Q: The target is a LuxR family transcriptional regulator from Salmonella enterica, and the binder is a 66-residue minibinder.

Target sequence: MTDLPQTNQTSRSREIRQGSLIVTVRDTDMLTPLELEMVCYLLQGFSLSQIACLRHRSIKTVSIQKQQACRKLGCASTATLLLALLDNGIVTLRRAGDGNRA

Starting binder: MSEERFEAYLELMKEQLKAISKKYPGLTYEDIKEFLLKLFFGYFGMNEEEKKKFKKEFEKIVKELE

Here is the predicted structure of the unmutated complex.
């Protein structure tokens, strides 16, 4: 059994490109892996019905998962979810590296 | 969506833009504006007419903040 590192701990974050911004999302003890996956879809701008389709779940199930994540983060709604994620350090923003972009 | 809800979303976006700009002074208002618009379009399922109106109104707000 050849062993490359099976879990590289640097993979405990992911980056999402949104226009000129890079959105970095880190693993956290505050959210389950499924809740964090939900957050990543929301940060990409997917609607709840799009997320339900992608995850093969009902919209009601996806809405409950979003509400659970919001509750754990102390935010009242999806509209304030981004600020809660930034305040908790789960999400950070930076401008994309622009070596090939003017 | 109702006018009251529309205005509430604009106010929430304004407050988020201000908070993010303060936290990330290296980001421009334009960077943050475009990001927030995309999120809100998805979150609230806006049709194309609503997106156009929302974007226009939010751009006015952003201009006032500068």

How does this design sit?

A: The binder uses two helices and the loop between them. Its first helix lies against the target's Ala79, Leu82, Leu83 and Leu86. Its loop meets the target's strand from Thr92 to Arg95, and its second helix runs from the target's Gln18, Ser20 and Leu21 across to Leu42, Leu43 and Thr78. All structures here, and all effects on binding, are computed predictions rather than measurements.

Q: Each candidate edits the parent sequence, the best binder so far. What does N47S do, given that Asn47 sits in a binder loop with no lasting target contact?

A: It is predicted to leave the complex's stability unchanged. Ser47 makes no lasting contact either, so the target probably has little to sense.

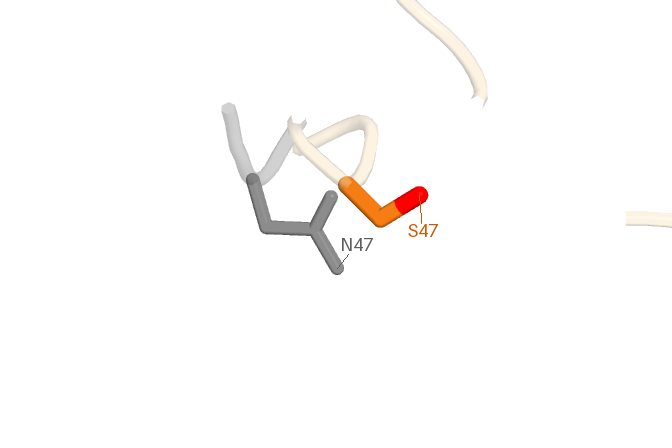
Close-up of N47S with no target residue near enough to draw; close-ups show old side chains gray, new ones orange and target residues blue. Each close-up shows one of several predicted models, with close polar atoms joined by dashes; the text counts only contacts that most of the models share.

Q: What about K38R with F40Y, in the second helix? Lys38 hydrogen-bonds to the target's Gln18, and Phe40 rests against its Ala79.

A: The pair is predicted to be neutral. Arg38 touches the target's Gln18 and Gly19 without the hydrogen bond, while Tyr40 bonds to the backbone of its Ala79. These may be roughly even trades.

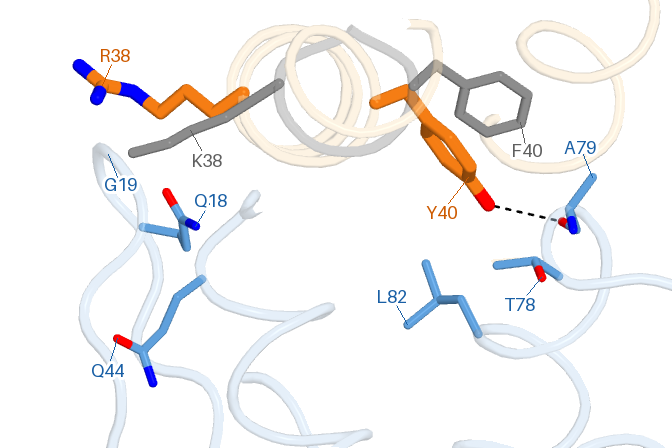
K38R and F40Y with target Gln18, Gly19, Gln44, Thr78, Ala79 and Leu82.

Q: And F40Y alone, adding a hydroxyl to the ring beside the target's Ala79?

A: Predicted stability holds level. The backbone hydrogen bond forms again, but may only repay the cost of taking the hydroxyl out of water.

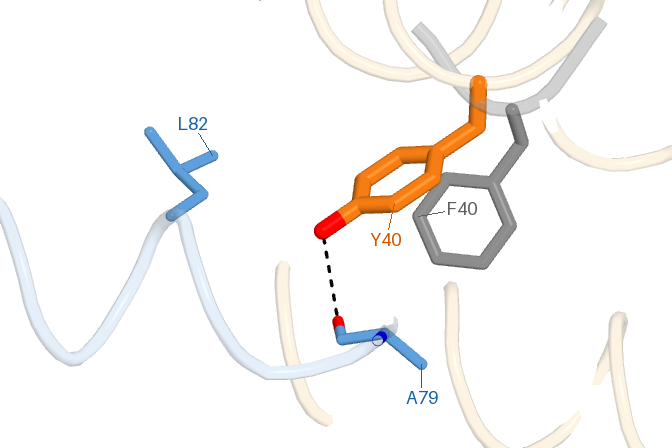
F40Y with target Ala79 and Leu82.

Q: Suppose L12V accompanies K38R. Leu12, in the first helix, grazes the target's Ala79 and Thr80, and Lys38 bonds to its Gln18.

A: No real change is predicted. Val12 settles against the target's Ala79 as the binder's Phe40 loses that contact, perhaps an even exchange. Arg38 again touches the target's Gln18 and Gly19.

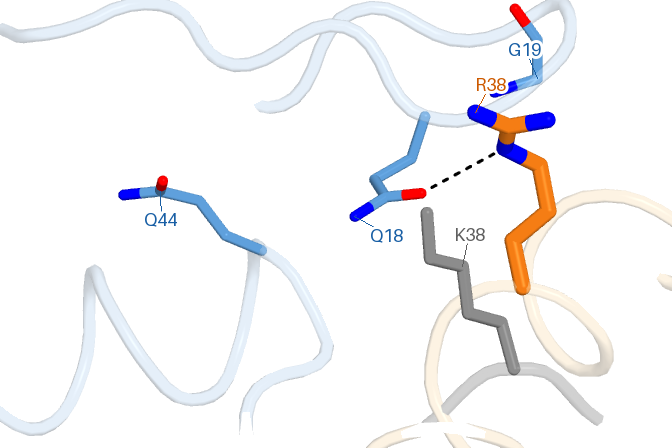
K38R with target Gln18, Gly19 and Gln44.

Q: What if L12M comes with Y24R? Besides Leu12's light contact, this concerns the loop's Tyr24, which lies against the target's Leu86, Thr92 and Leu93 and bonds to the Leu93 backbone.

A: This candidate is predicted to destabilize the complex. Met12 reaches the target's Ala79, and Arg24 keeps the backbone bond but loses the ring's packing. A charged side chain probably covers those leucines poorly, though neither edit is isolated.

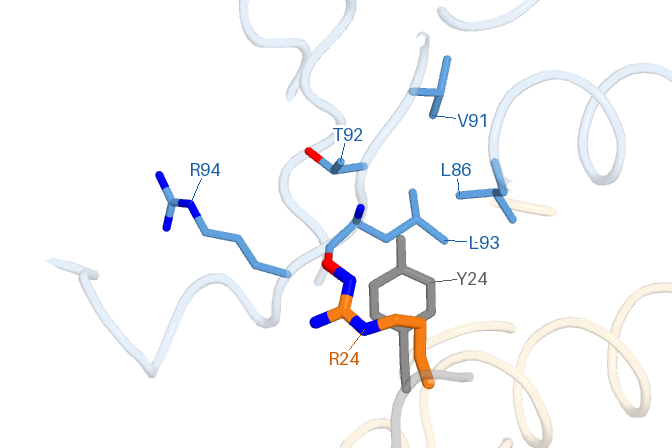
Y24R with target Leu86, Val91, Thr92, Leu93 and Arg94.

Q: How does K38L fare, removing the amine that bonds to the target's Gln18?

A: Predicted stability is much the same. Leu38 touches the target's Gln18 and Gly45, suggesting that neither the charge nor the hydrogen bond is essential.

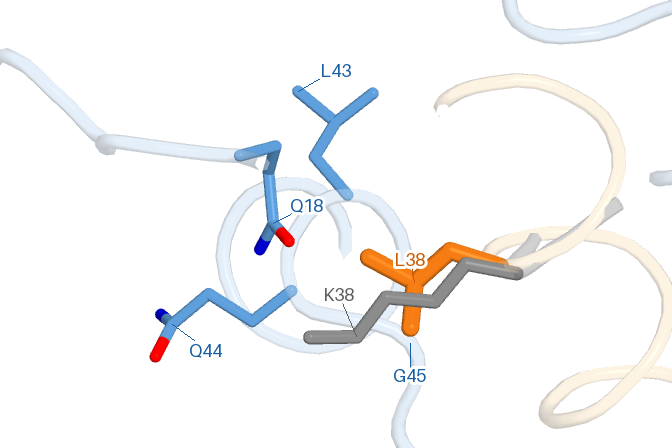
K38L with target Gln18, Leu43, Gln44 and Gly45.

Q: Consider Q16S with Y24W. Gln16, in the first helix, bonds to the target's Ala79 backbone and touches its Leu83, while Tyr24 covers its Leu86, Thr92 and Leu93.

A: Together they are predicted to destabilize the complex. Trp24 preserves tyrosine's contacts, but Ser16 loses the bond and only brushes the target's Leu83. Serine may be too short, although tryptophan's bulk could also contribute.

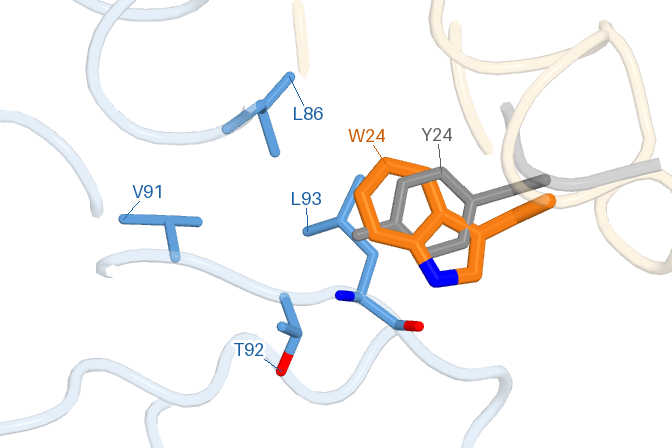
Y24W with target Leu86, Val91, Thr92 and Leu93.

Q: What of Q16K with G26M? Gln16 holds the target's Ala79 and Leu83, and the loop's Gly26 skims its Arg95.

A: The prediction is a destabilized complex. The contacts don't explain it: Lys16 keeps glutamine's partners and adds the target's Thr80, while Met26 makes a backbone hydrogen bond to its Arg95. Added charge or lost loop flexibility might be responsible.

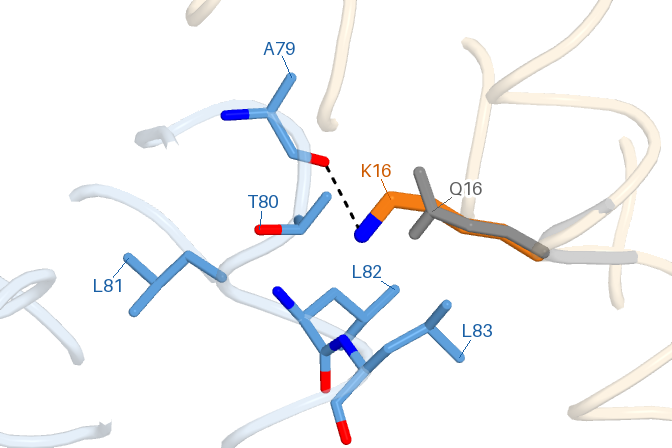
Q16K with target Ala79, Thr80, Leu81, Leu82 and Leu83.

Q: Take D31E and Y43F, in the second helix. Asp31 bonds to the target's Ser20 and touches its Leu21, and Tyr43 lies against its Leu42 and Thr78.

A: They are predicted to neither stabilize nor destabilize the complex. The longer Glu31 exchanges its old partners for a salt bridge with the target's Arg95. Phe43 keeps tyrosine's contacts, so the hydroxyl looks dispensable.

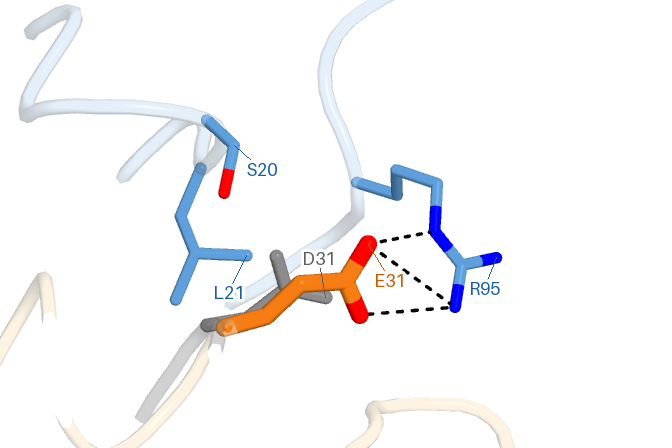
D31E with target Ser20, Leu21 and Arg95.

Q: What happens with Q16L and I20M? Gln16 bonds to the target's Ala79, and Ile20, a helical turn away, touches its Leu82 and Leu86.

A: These edits are predicted to destabilize the complex. Leu16 touches the target's Leu82 and Leu83 but has no side-chain group to bond with, and Met20 retains only its Leu86. The binder's Phe35 also loses the target's Leu82, so disturbed packing could matter as much as lost polarity.

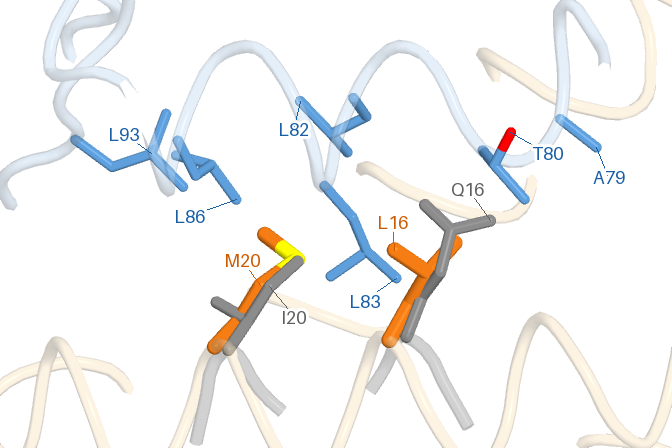
Q16L and I20M with target Ala79, Thr80, Leu82, Leu83, Leu86 and Leu93.

Q: And Y24V with L39S? Tyr24 covers the target's Leu86, Thr92 and Leu93, while Leu39, in the second helix, meets its Leu43.

A: Destabilization is predicted. Val24 scarcely reaches the target's Leu93. Ser39 still touches the target's Leu43 and bonds to that residue's backbone and to Gln18. Both edits remove nonpolar bulk, which the new bonds apparently cannot replace.

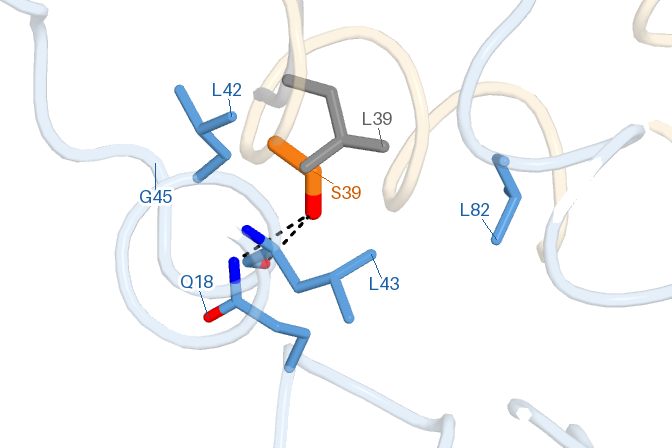
L39S with target Gln18, Leu42, Leu43, Gly45 and Leu82.

Q: What does L27N do? The loop's Leu27 nestles among the target's Leu21, Leu93, Arg94 and Arg95.

A: This single edit is predicted to destabilize the complex. Asn27 keeps only the target's Leu21, and the binder's Tyr24 loses its bond to the target's Leu93 backbone. Leucine probably anchors the loop in a hydrophobic spot that suits an amide poorly.

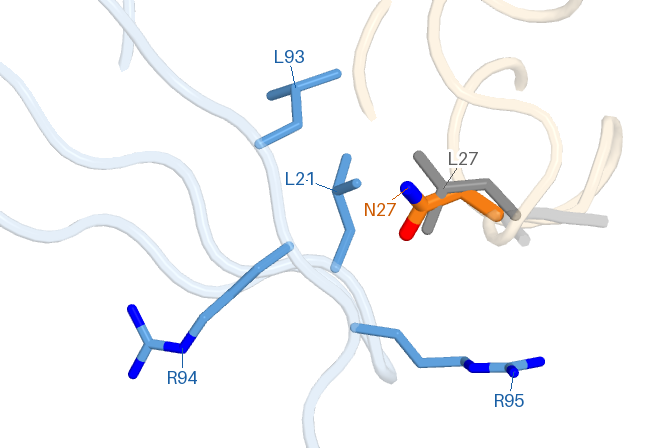
L27N with target Leu21, Leu93, Arg94 and Arg95.

Q: How about L39F with Y43F? Leu39 touches the target's Leu43, and Tyr43 its Leu42 and Thr78.

A: The pair is predicted to stabilize the complex and becomes the parent sequence. Phe39 spans the target's Leu42, Leu43 and Leu82, while Phe43 adds its Leu48 and Lys66. Fuller coverage of this largely nonpolar patch is the likely reason. Y43F was neutral alongside D31E, which hints at a role for Phe39 without isolating it.

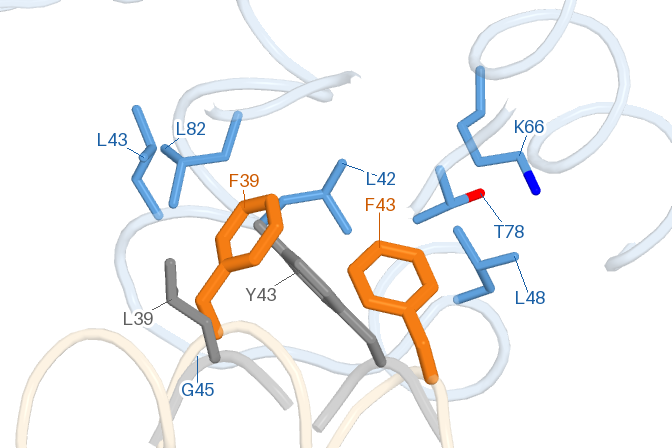
Y43F and L39F with target Leu42, Leu43, Gly45, Leu48, Lys66, Thr78 and Leu82.

Q: On that parent sequence, what does A19V do? Ala19, in the first helix, touches the target's Leu83.

A: It has no clear predicted effect. Val19 meets the same residue, so its extra bulk seems to find nothing more to cover.

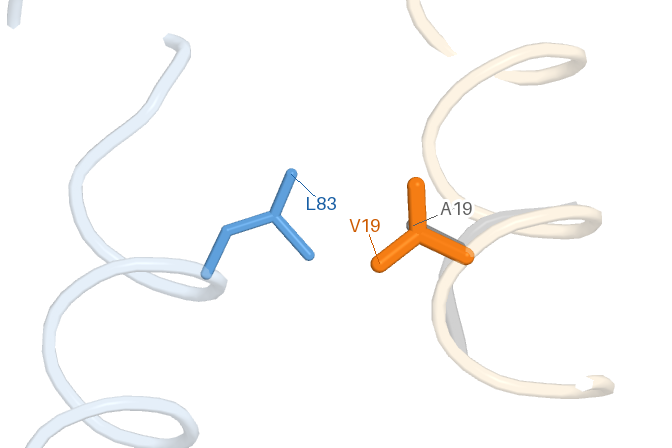
A19V with target Leu83.

Q: What about Q16N, Y24F and E34N together? Gln16 holds the target's Ala79 and Leu83, Tyr24 now lies against its Leu86 and Leu93, and Glu34, in the second helix, has no lasting contact.

A: Predicted stability stays level. Asn16 keeps glutamine's contacts, Phe24 covers the target's Leu86, Thr92 and Leu93, and Asn34 remains unengaged. A shorter amide and a ring without its hydroxyl seem adequate.

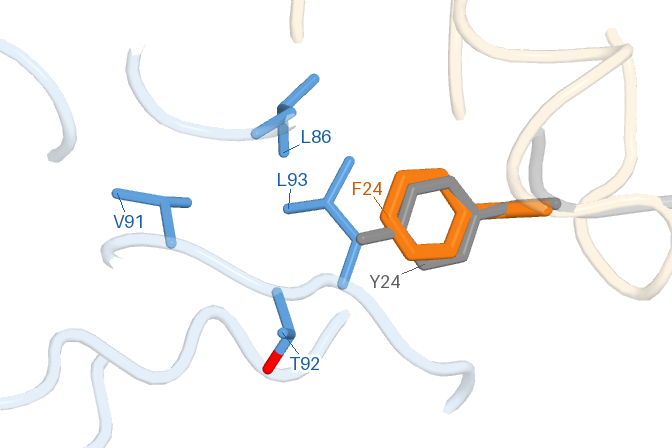
Y24F with target Leu86, Val91, Thr92 and Leu93.

Q: Consider F35Y, F39L and K51F. Phe35, in the second helix, sits among the target's Gln18, Leu21, Val23, Leu43, Leu82 and Leu93. Phe39 spans its Leu42, Leu43 and Leu82, and Lys51, in the third helix, has no lasting contact.

A: This combination is predicted to be neutral. Tyr35 bonds to the target's Leu43 backbone but loses its Leu93, Leu39 gives up the target's Leu42, and Phe51 stays clear. A gain may offset a loss, or leucine may simply suffice at 39.

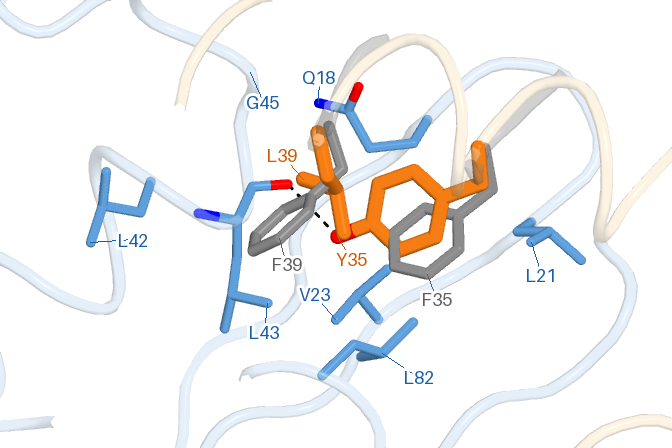
F35Y and F39L with target Gln18, Leu21, Val23, Leu42, Leu43, Gly45 and Leu82.

Q: Suppose F35Y comes with Q16N and I20V. Phe35 fills that same hollow, Gln16 holds the target's Ala79 and Leu83, and Ile20 touches its Leu86.

A: These edits are predicted to stabilize the complex, and all carry into the parent sequence. Tyr35 again bonds to the target's Leu43 backbone, now with Phe39 beside it in the binder. Asn16 touches the target's Leu83 without the Ala79 bond in this model, and Val20 only brushes its Leu83, Leu86 and Leu93. Tyrosine's bond may help, or smaller side chains may let the first helix settle, but no edit can take the credit alone.

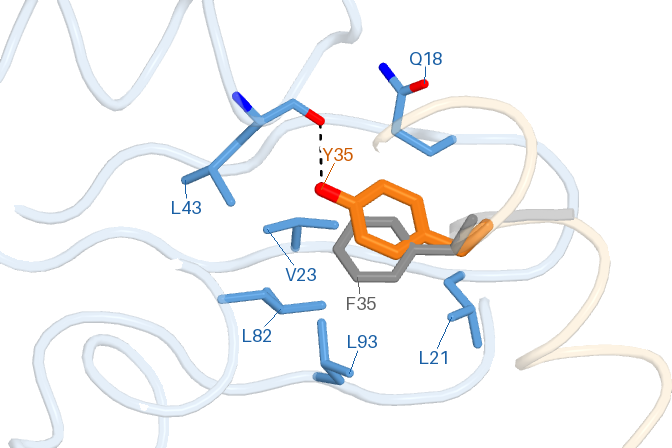
F35Y with target Gln18, Leu21, Val23, Leu43, Leu82 and Leu93.

Q: What does L12D do, where Leu12 now rests against the target's Ala79?

A: It is predicted to stabilize the complex and joins the parent sequence. Asp12 touches the same target residue, so the contacts don't explain the gain. A carboxylate might suit the start of the target helix nearby, but that is conjecture.

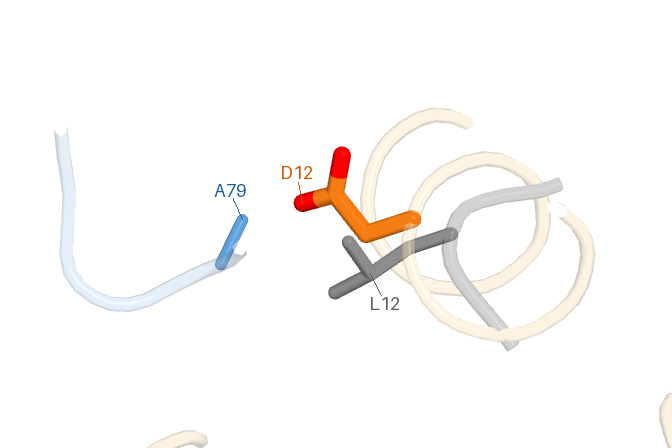
L12D with target Ala79.

Q: Which design is best overall?

A: The one carrying L12D, Q16N, I20V, F35Y, L39F and Y43F. It is predicted to stabilize the complex greatly relative to the start, and its interface is modelled with confidence.

Final binder: MSEERFEAYLEDMKENLKAVSKKYPGLTYEDIKEYLLKFFFGFFGMNEEEKKKFKKEFEKIVKELE

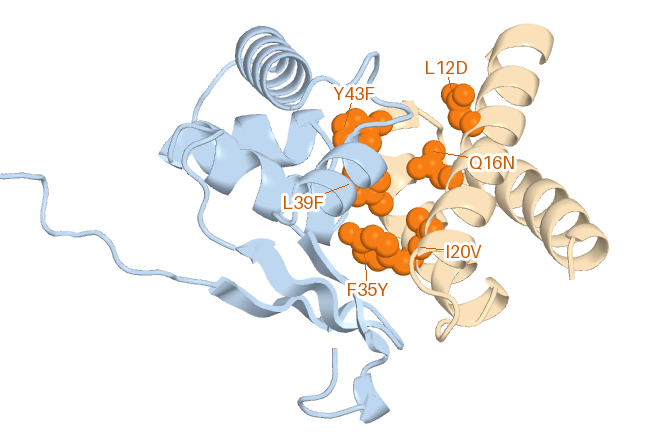
The final complex, with the target pale blue, the binder pale orange and side chains that differ from the start as orange spheres.

Q: What does this target want from a binder?

A: The predictions favor hydrophobic coverage of its leucines, supported by hydrogen bonds to its backbone. In the binder's loop, they favor leucine at 27 against the target's Leu21 and Leu93, and tyrosine or phenylalanine at 24 over its Leu86 and Leu93. In the second helix, they favor Tyr35 reaching the target's Leu43 backbone, with Phe39 and Phe43 around its Leu42, although these gains come only in combinations.

In the first helix, the predictions favor aspartate at 12 and an amide at 16, and in the final model Asn16 does bond to the target's Ala79 backbone. That model also pairs the binder's Lys23 and Asp31 with the target's Asp87 and Arg95 in salt bridges. Binder positions 19, 38, 40 and 47 tolerate the substitutions tried.

The clearest thing to avoid is a polar residue like asparagine at 27. With less certainty, since they come in pairs, the predictions also disfavor arginine or valine at 24, serine at 39, and serine, lysine or leucine at 16. An added hydrogen bond is not enough on its own to improve predicted binding.